Engineer: The target is pyridoxamine 5'-phosphate oxidase from Streptomyces.
Target sequence: MSRATAELPAATRAFLTSPRTAAFTTLRPDGTPHVTPVRFSFDADTGLVRVTTRAGARKAWNVVAGGSAARVALCQADGFRWVTLEGRAAVTDDPARLAEAVRRYTNRYRAAPPAPPDLVVIEIAVDRVLSLNL
Starting antibody, VH then VL, each chain numbered sequentially: VH: QVQLQESGAEVMKPGASVKISCKATGYTFTSYDIEWMKQRPGGGLEYIGEIEPEDGSTYYNEKFKGKATFTADTSSNTAYMQLSSLTSEDSAVYYCARMSYWDDYWGQGTTLTVSS VL: DIELTQSPATLSVTPGDSVSLSCRASQSIKKFLHWYQQKSHEPPRLLIKYASELASGIPSRFSGSGSGTDFTLSINSVETEDFGMYFCGQLFSRTITFGGGTKLEIK

Predicted structure:
Amino acid sequence: MSRATAELPAATRAFLTSPRTAAFTTLRPDGTPHVTPVRFSFDADTGLVRVTTRAGARKAWNVVAGGSAARVALCQADGFRWVTLEGRAAVTDDPARLAEAVRRYTNRYRAAPPAPPDLVVIEIAVDRVLSLNL
Amino acid sequence: QVQLQESGAEVMKPGASVKISCKATGYTFTSYDIEWMKQRPGGGLEYIGEIEPEDGSTYYNEKFKGKATFTADTSSNTAYMQLSSLTSEDSAVYYCARMSYWDDYWGQGTTLTVSS
Amino acid sequence: DIELTQSPATLSVTPGDSVSLSCRASQSIKKFLHWYQQKSHEPPRLLIKYASELASGIPSRFSGSGSGTDFTLSINSVETEDFGMYFCGQLFSRTITFGGGTKLEIK
Repeated sequence: MSRATAELPAATRAFLTSPRTAAFTTLRPDGTPHVTPVRFSFDADTGLVRVTTRAGARKAWNVVAGGSAARVALCQADGFRWVTLEGRAAVTDDPARLAEAVRRYTNRYRAAPPAPPDLVVIEIAVDRVLSLNL
Repeated sequence: QVQLQESGAEVMKPGASVKISCKATGYTFTSYDIEWMKQRPGGGLEYIGEIEPEDGSTYYNEKFKGKATFTADTSSNTAYMQLSSLTSEDSAVYYCARMSYWDDYWGQGTTLTVSS
Repeated sequence: DIELTQSPATLSVTPGDSVSLSCRASQSIKKFLHWYQQKSHEPPRLLIKYASELASGIPSRFSGSGSGTDFTLSINSVETEDFGMYFCGQLFSRTITFGGGTKLEIK
């Protein structure tokens, strides 16, 4: 859908493969922000970001509560270098999609995520990319 | 199968304290928050607050700050609510619940009677 | 706190009747209104989430509508097991609040 991720510079794509955490922002029902550090994976070919979390996490609630309007932002920074990925998000517990999220997490961080029985994945369809100093 | 089992009914004197338990089975205890509600006879439901068992963080309805204290024991998968300085206004049924964006599970309720 | 006002306080109906219950919020809560059923000596049971989504295992004779401040729970063809109390609850704010309830009773 969005051309934003299909045209990412090589330096930006390389930065997004580093095993760093990112600040992940969701909105509560009343519009106030919730921000926490997360580990994530980014698929530059599909423009999809994946964040695994426990089923009852506030970030998952906030995404579900927003429905089709659930916009989120994820910012990875290293000093003055940063990339922000913005898009619409949804939560799933589908086993095949969970397995893909775990595989991509493991590739990125060289360790499996915590995987309790109630794990879910937040999938973000990135439609806007902001960056600086890459 | 998800179950929340609360402790049994309590009869207490004014000024005392009580601790109500909520034992969770059938799911990963640290994956969901536990909410606490109060219901007086003939009255509606009141939200007391919640605890996040993973890290012990709590949120209290302002009305119940100083009255209720939540704890959780992840080794026994049990949440606790302590009610202090009891008065007749604390006589009610107390529920624990596991609320989520997909489903809810509620304990069976704990009846508290405070009488002089 | 966000107040929820339910009306009517009591509905007396015959099985097979269709009914509507009202819940009004003191400020906009968007779609973040849930409906619960409670039978005597039982905990509440979630019926409708996010104003209009049927909860798991709930019969299709239950439905919900509304957004903002005005919400309606509808029961098409009331069955004998439907008698009891009905509460609305809002999860818009951090502090959850509930309506005073509507009693559905047999005429």
The structures and the binding changes discussed here all come from a structure prediction model, not from the lab. The first candidate carries two CDR-H3 mutations in VH, Met99 to Phe and Ser100 to Thr. Both old residues only graze the target's Trp61. What happens?

Analyst: The pair is predicted to destabilize the complex strongly, so the starting design remains the baseline. The model finds no reliable placement for the changed loop. Both new side chains are bulkier at the branch or ring, which may crowd Trp61, but the pair can't be split here.

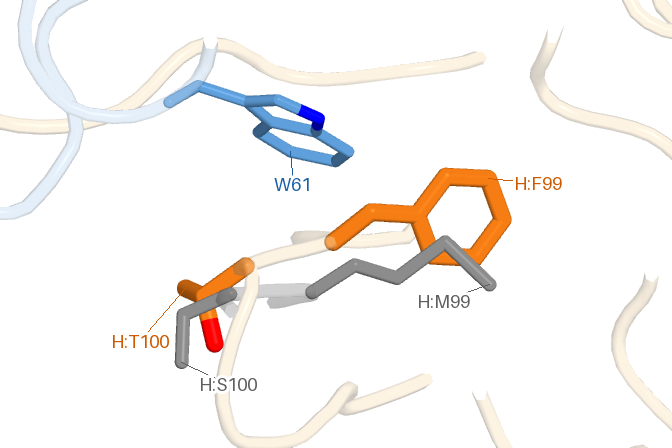
VH Met99 to Phe and Ser100 to Thr, with old side chains in gray, new ones in orange and target Trp61 in blue. Here and below, any dashes link polar atoms that lie close in one sampled model; the discussion ignores those that don't recur across predictions.

Engineer: Next, in CDR-L3 of VL, Leu91 to Asn. Leu91 packs against the target's Trp61.

Analyst: Binding is predicted to be severely impaired, and the baseline stands. No dependable pose comes back, so there are no new contacts to read. Asn is about the size of Leu but polar, so a likely reason is the loss of a greasy partner for Trp61.

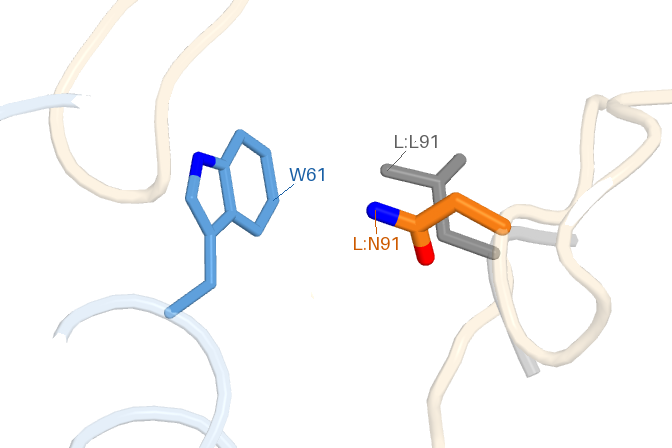
VL Leu91 to Asn, shown with target Trp61.

Engineer: Now Glu50 to Lys in CDR-H2 of VH. Glu50 lies near the target's Arg58, with only slight contact.

Analyst: This candidate is much less likely to bind, by the model, and is set aside. Its pose is unreliable too. The mutation replaces a negative charge with a positive one near a positive arginine, so repulsion is the probable cause.

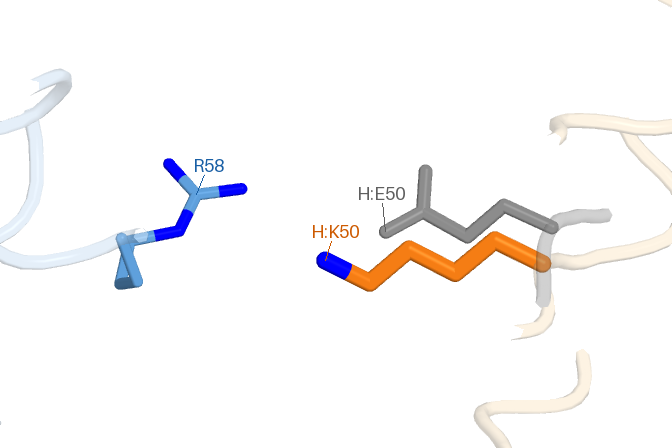
VH Glu50 to Lys, shown with target Arg58.

Engineer: Another pair: VH Met99 to Phe again, this time with VL Leu91 to Thr. Met99 grazes Trp61, and Leu91 packs on it.

Analyst: The predicted effect is strongly negative, and the baseline is unchanged. The interface is not placed with confidence. Thr, like Asn before it, is more polar than Leu, which may weaken the packing on Trp61. How much Phe99 contributes is unknown.

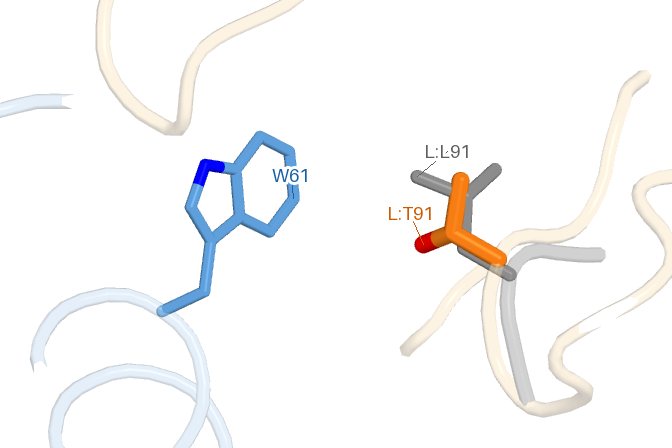
VL Leu91 to Thr, shown with target Trp61.

Engineer: What about VH Ser31 to Asp in CDR-H1 with VL Phe92 to Ile in CDR-L3? Ser31 packs on the target's Arg54, and its backbone hydrogen-bonds to Arg54 and to the backbone of Gly56. Phe92 packs on the target's Pro29 and Asp30.

Analyst: Together they are predicted to destabilize the complex by a wide margin, so neither is kept. The model offers no trustworthy pose. An acid beside Arg54 should suit it by charge, so charge there doesn't explain the result. Ile does lose the aromatic ring that faced Pro29, but the pair leaves the blame undivided.

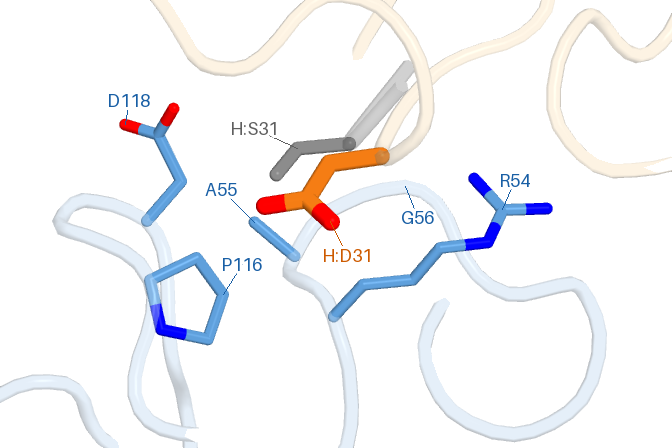
VH Ser31 to Asp, laid onto the earlier design's pose, with target Arg54, Ala55, Gly56, Pro116 and Asp118.

Engineer: Then Asp33 to Met in CDR-H1 of VH. Asp33 has no steady contact with the target.

Analyst: Here the model predicts a more stable complex, and this candidate becomes the baseline. Met33 packs on the target's Arg58 and Trp61, and nearby VH Glu50 now forms a salt bridge with Arg58. A long, hydrophobic side chain probably gives Trp61 a surface that a short acid could not.

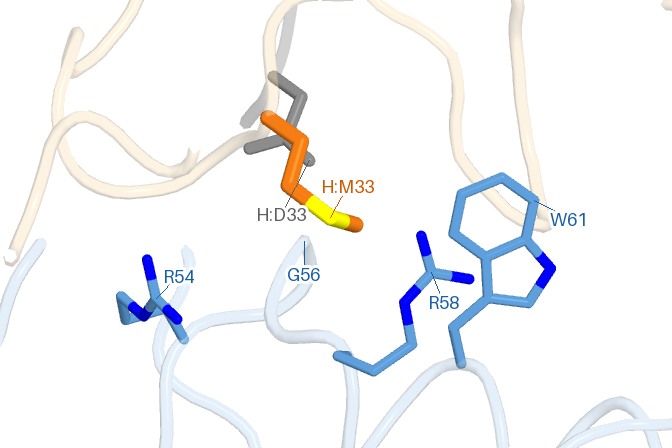
VH Asp33 to Met, shown with target Arg54, Gly56, Arg58 and Trp61.

Engineer: On that baseline, Arg94 to Leu in CDR-L3 of VL. Arg94 packs on the target's Arg28, although the two carry like charges.

Analyst: Binding is predicted to be impaired, though less drastically than in the earlier setbacks, and the baseline holds. Leu94 still packs on Arg28. Removing the like charge might have been expected to help, so the contacts leave this result unexplained.

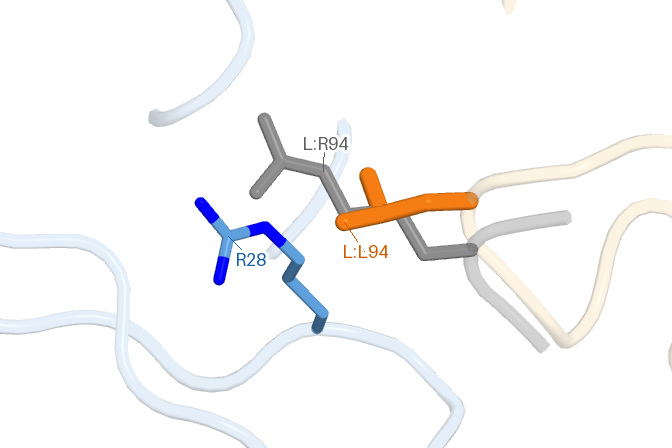
VL Arg94 to Leu, shown with target Arg28.

Engineer: Now VL Phe32 to Lys in CDR-L1. Phe32 packs on the target's Pro29 and Ala65.

Analyst: By the model, this candidate is far less likely to bind, and it is not carried forward. The pose is no longer dependable. A charged chain probably makes a poor substitute for an aromatic ring against Pro29 and Ala65, and Arg28 nearby adds a second positive charge.

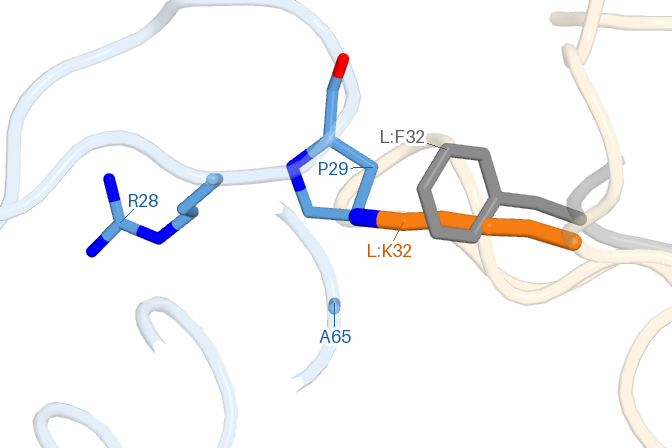
VL Phe32 to Lys, laid onto the earlier design's pose, with target Arg28, Pro29 and Ala65.

Engineer: Next, VH Tyr101 to Ala in CDR-H3. Tyr101 packs on the target's Trp61, Val64 and Ala65, so this removes a large ring.

Analyst: The predicted effect is positive, and the mutation joins the baseline. Ala101 still packs on Trp61 and Val64. VH Trp102 now reaches the target's Val91, while VL Tyr50 packs on Ala65. The smaller side chain may simply leave room for its neighbors.

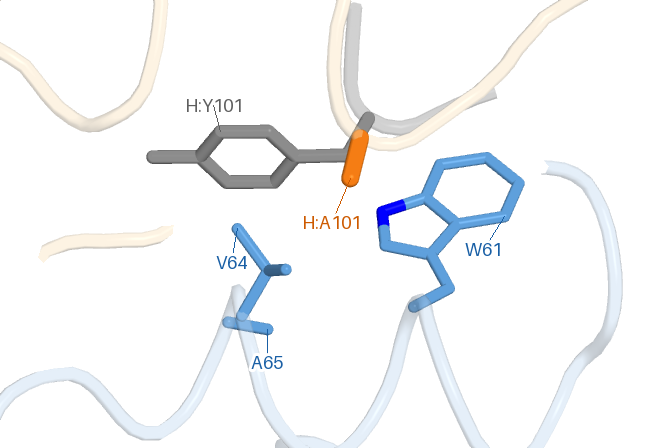
VH Tyr101 to Ala, shown with target Trp61, Val64 and Ala65.

Engineer: Does a ring work there after all? This candidate has VH Ala101 to Phe, plus Asp55 to Ser in CDR-H2. Ala101 packs on Trp61 and Val64, while Asp55 has no steady contact.

Analyst: The pair is predicted to impair binding greatly, so Ala101 and Asp55 stay. No reliable pose emerges. Phe101 would again fill the space that Ala leaves open, which may be the problem, but Ser55 was never tried without it.

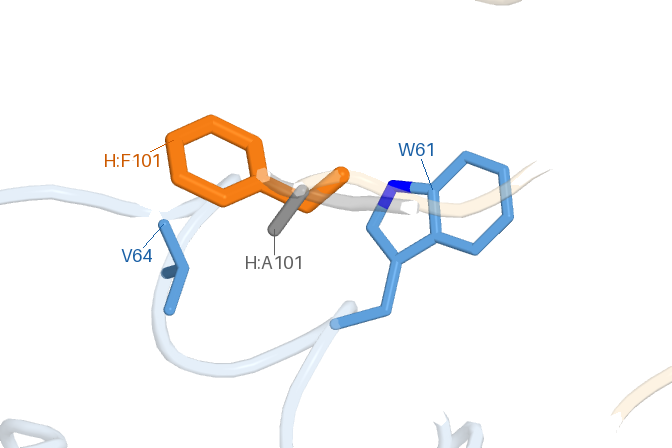
VH Ala101 to Phe, shown with target Trp61 and Val64.

Engineer: Two more together: VH Met33 to Tyr and VL Phe32 to Ser. Met33 packs on Arg58 and Trp61, and Phe32 on Pro29 and Ala65.

Analyst: This one is predicted to be less stable than the baseline, which stays put. Tyr33 touches Gly56 and Arg58 only lightly, and Ser32 just grazes Pro29. VL Tyr50 packs on Val64 but loses its hydrogen bond to Trp61. Less packing at both sites is the likely reason, in unknown shares.

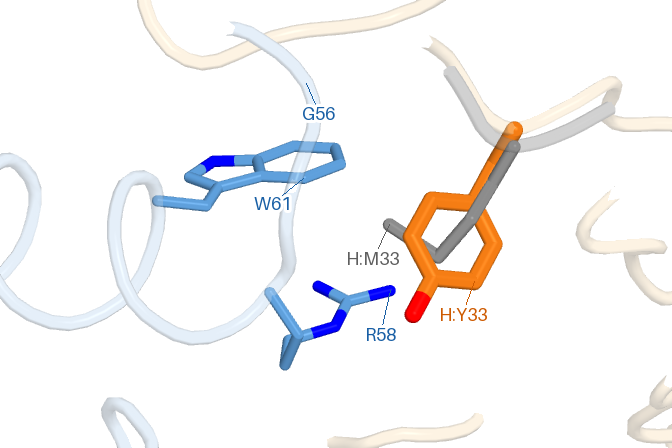
VH Met33 to Tyr, shown with target Gly56, Arg58 and Trp61.

Engineer: And the same VL Phe32 to Ser with VH Met33 to Asp instead?

Analyst: A large predicted loss of binding, and again no change of baseline. Asp33 barely meets Arg58, and Ser32 barely meets Pro29. VL Tyr50 picks up packing on Val64, but VH Ser31 loses its backbone bonds to Arg54 and Gly56, and VH Glu52 loses its salt bridge with Arg54. Since only residue 33 separates this candidate from the previous one, Asp looks worse there than Tyr, perhaps because it is too small to fill the space.

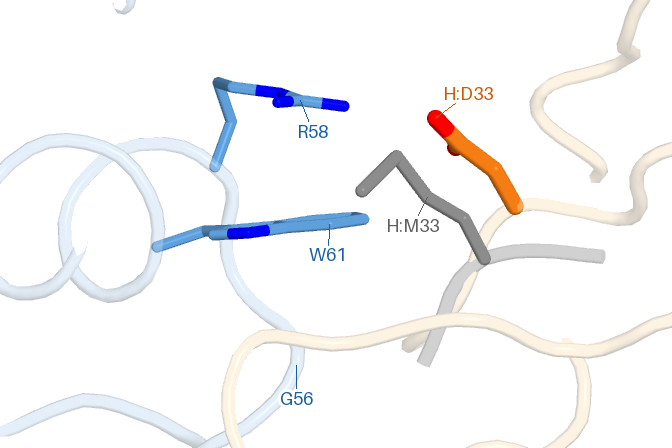
VH Met33 to Asp, shown with target Gly56, Arg58 and Trp61.

Engineer: Now VH Glu54 to Phe in CDR-H2, with VL Arg94 to Gln. Glu54 packs on Arg54 and forms a salt bridge with it. Arg94 packs on Arg28 despite the like charge.

Analyst: The complex is predicted to be more stable, and both mutations enter the baseline. Phe54 packs on Arg54 without the salt bridge, and Gln94 packs on Arg28 without the like charge. The backbone bond to Arg54 passes from VH Ser31 to Thr30. Relief of repulsion at Arg28 may help, but the two effects can't be separated.

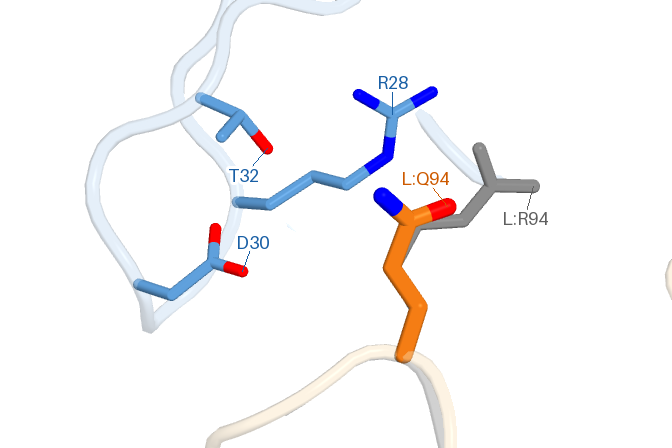
VL Arg94 to Gln, shown with target Arg28, Asp30 and Thr32.

Engineer: Back to VL Phe92, this time to Val alone. Phe92 packs on Pro29 and Asp30 and shares a backbone-to-backbone hydrogen bond with Asp30.

Analyst: The mutation is predicted to destabilize the complex severely, and Phe92 is retained. The model can't place the interface with confidence. Val is smaller and has no ring, so it probably covers Pro29 poorly.

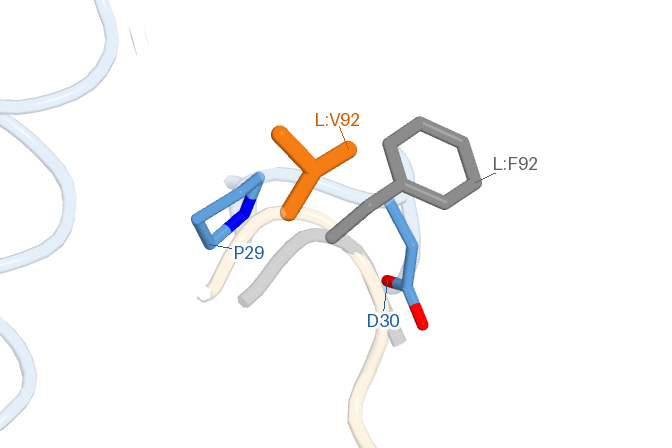
VL Phe92 to Val, shown with target Pro29 and Asp30.

Engineer: Would Tyr keep the ring's benefit? The candidate pairs VL Phe92 to Tyr with Lys30 to Phe in CDR-L1, where Lys30 only brushes Pro29.

Analyst: It is still less likely to bind than the baseline, by the model, though the drop is more moderate. Tyr92 keeps all of Phe92's contacts, while Phe30 has no steady contact at all. The contacts don't show which mutation costs more, or why.

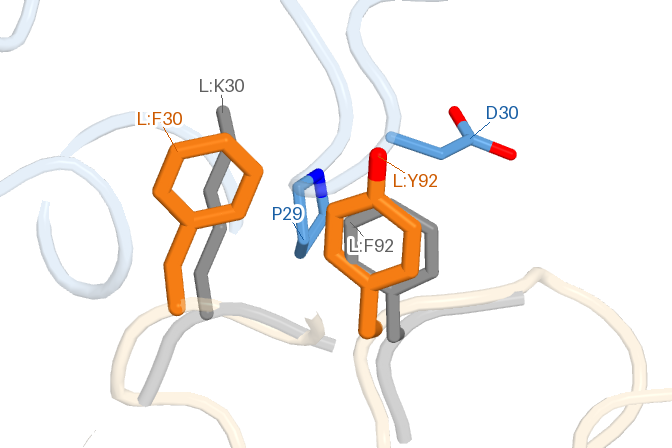
VL Phe92 to Tyr and Lys30 to Phe, shown with target Pro29 and Asp30.

Engineer: Lastly for CDR-H3, VH Ser100 to Thr by itself. Ser100 lightly touches Trp61.

Analyst: Binding is predicted to suffer badly, so the baseline is kept. Thr100 touches Trp61 as lightly as Ser did, and VH Tyr32 gains packing on Asp118. But VH Met33 and Met99 no longer pack on Trp61, and VL Tyr50 loses its hydrogen bond to it. The added bulk may disturb the neighbors.

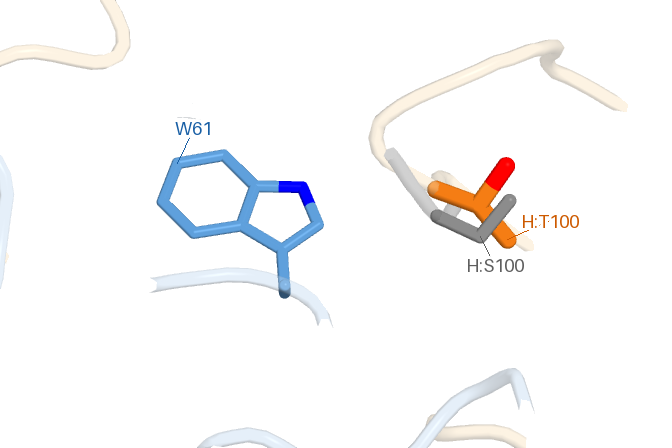
VH Ser100 to Thr, shown with target Trp61.

Engineer: Which candidate leads overall, and what does this target want?

Analyst: The best carries Asp33 to Met, Glu54 to Phe and Tyr101 to Ala in VH, and Arg94 to Gln in VL. It is predicted to bind far better than the starting design.
Best design, VH then VL: VH: QVQLQESGAEVMKPGASVKISCKATGYTFTSYMIEWMKQRPGGGLEYIGEIEPFDGSTYYNEKFKGKATFTADTSSNTAYMQLSSLTSEDSAVYYCARMSAWDDYWGQGTTLTVSS VL: DIELTQSPATLSVTPGDSVSLSCRASQSIKKFLHWYQQKSHEPPRLLIKYASELASGIPSRFSGSGSGTDFTLSINSVETEDFGMYFCGQLFSQTITFGGGTKLEIK

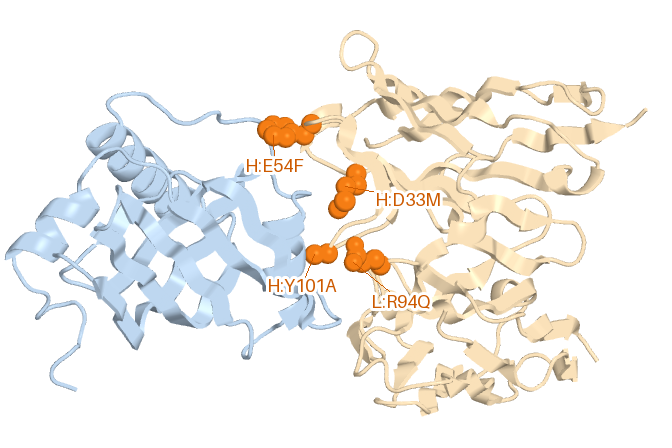
The whole final complex, with the target in pale blue, the binder in pale orange and the side chains that differ from the start as orange spheres.

Analyst: Around Trp61, the predictions favor hydrophobic side chains of fitting size: Met at VH 33, Leu at VL 91 and small Ala at VH 101. They disfavor Asn at VL 91 and even Thr at VH 100. Phe at VH 99 or 101 appears only in losing pairs, so its own cost is uncertain.

Near Arg58, they favor an acid at VH 50 and disfavor Lys. VH Glu52 pairs with Arg54 but was never mutated. Phe at VH 54 packs on Arg54, though its gain came jointly with VL Gln94.

At Pro29, they favor Phe at VL 32 and 92. Lys at 32 and Val at 92 each fail alone, by prediction, and Tyr at 92 was tested only with another mutation. Beside Arg28, uncharged Gln at VL 94 sits in the best design, yet Leu there is disfavored, so losing the charge is not enough by itself.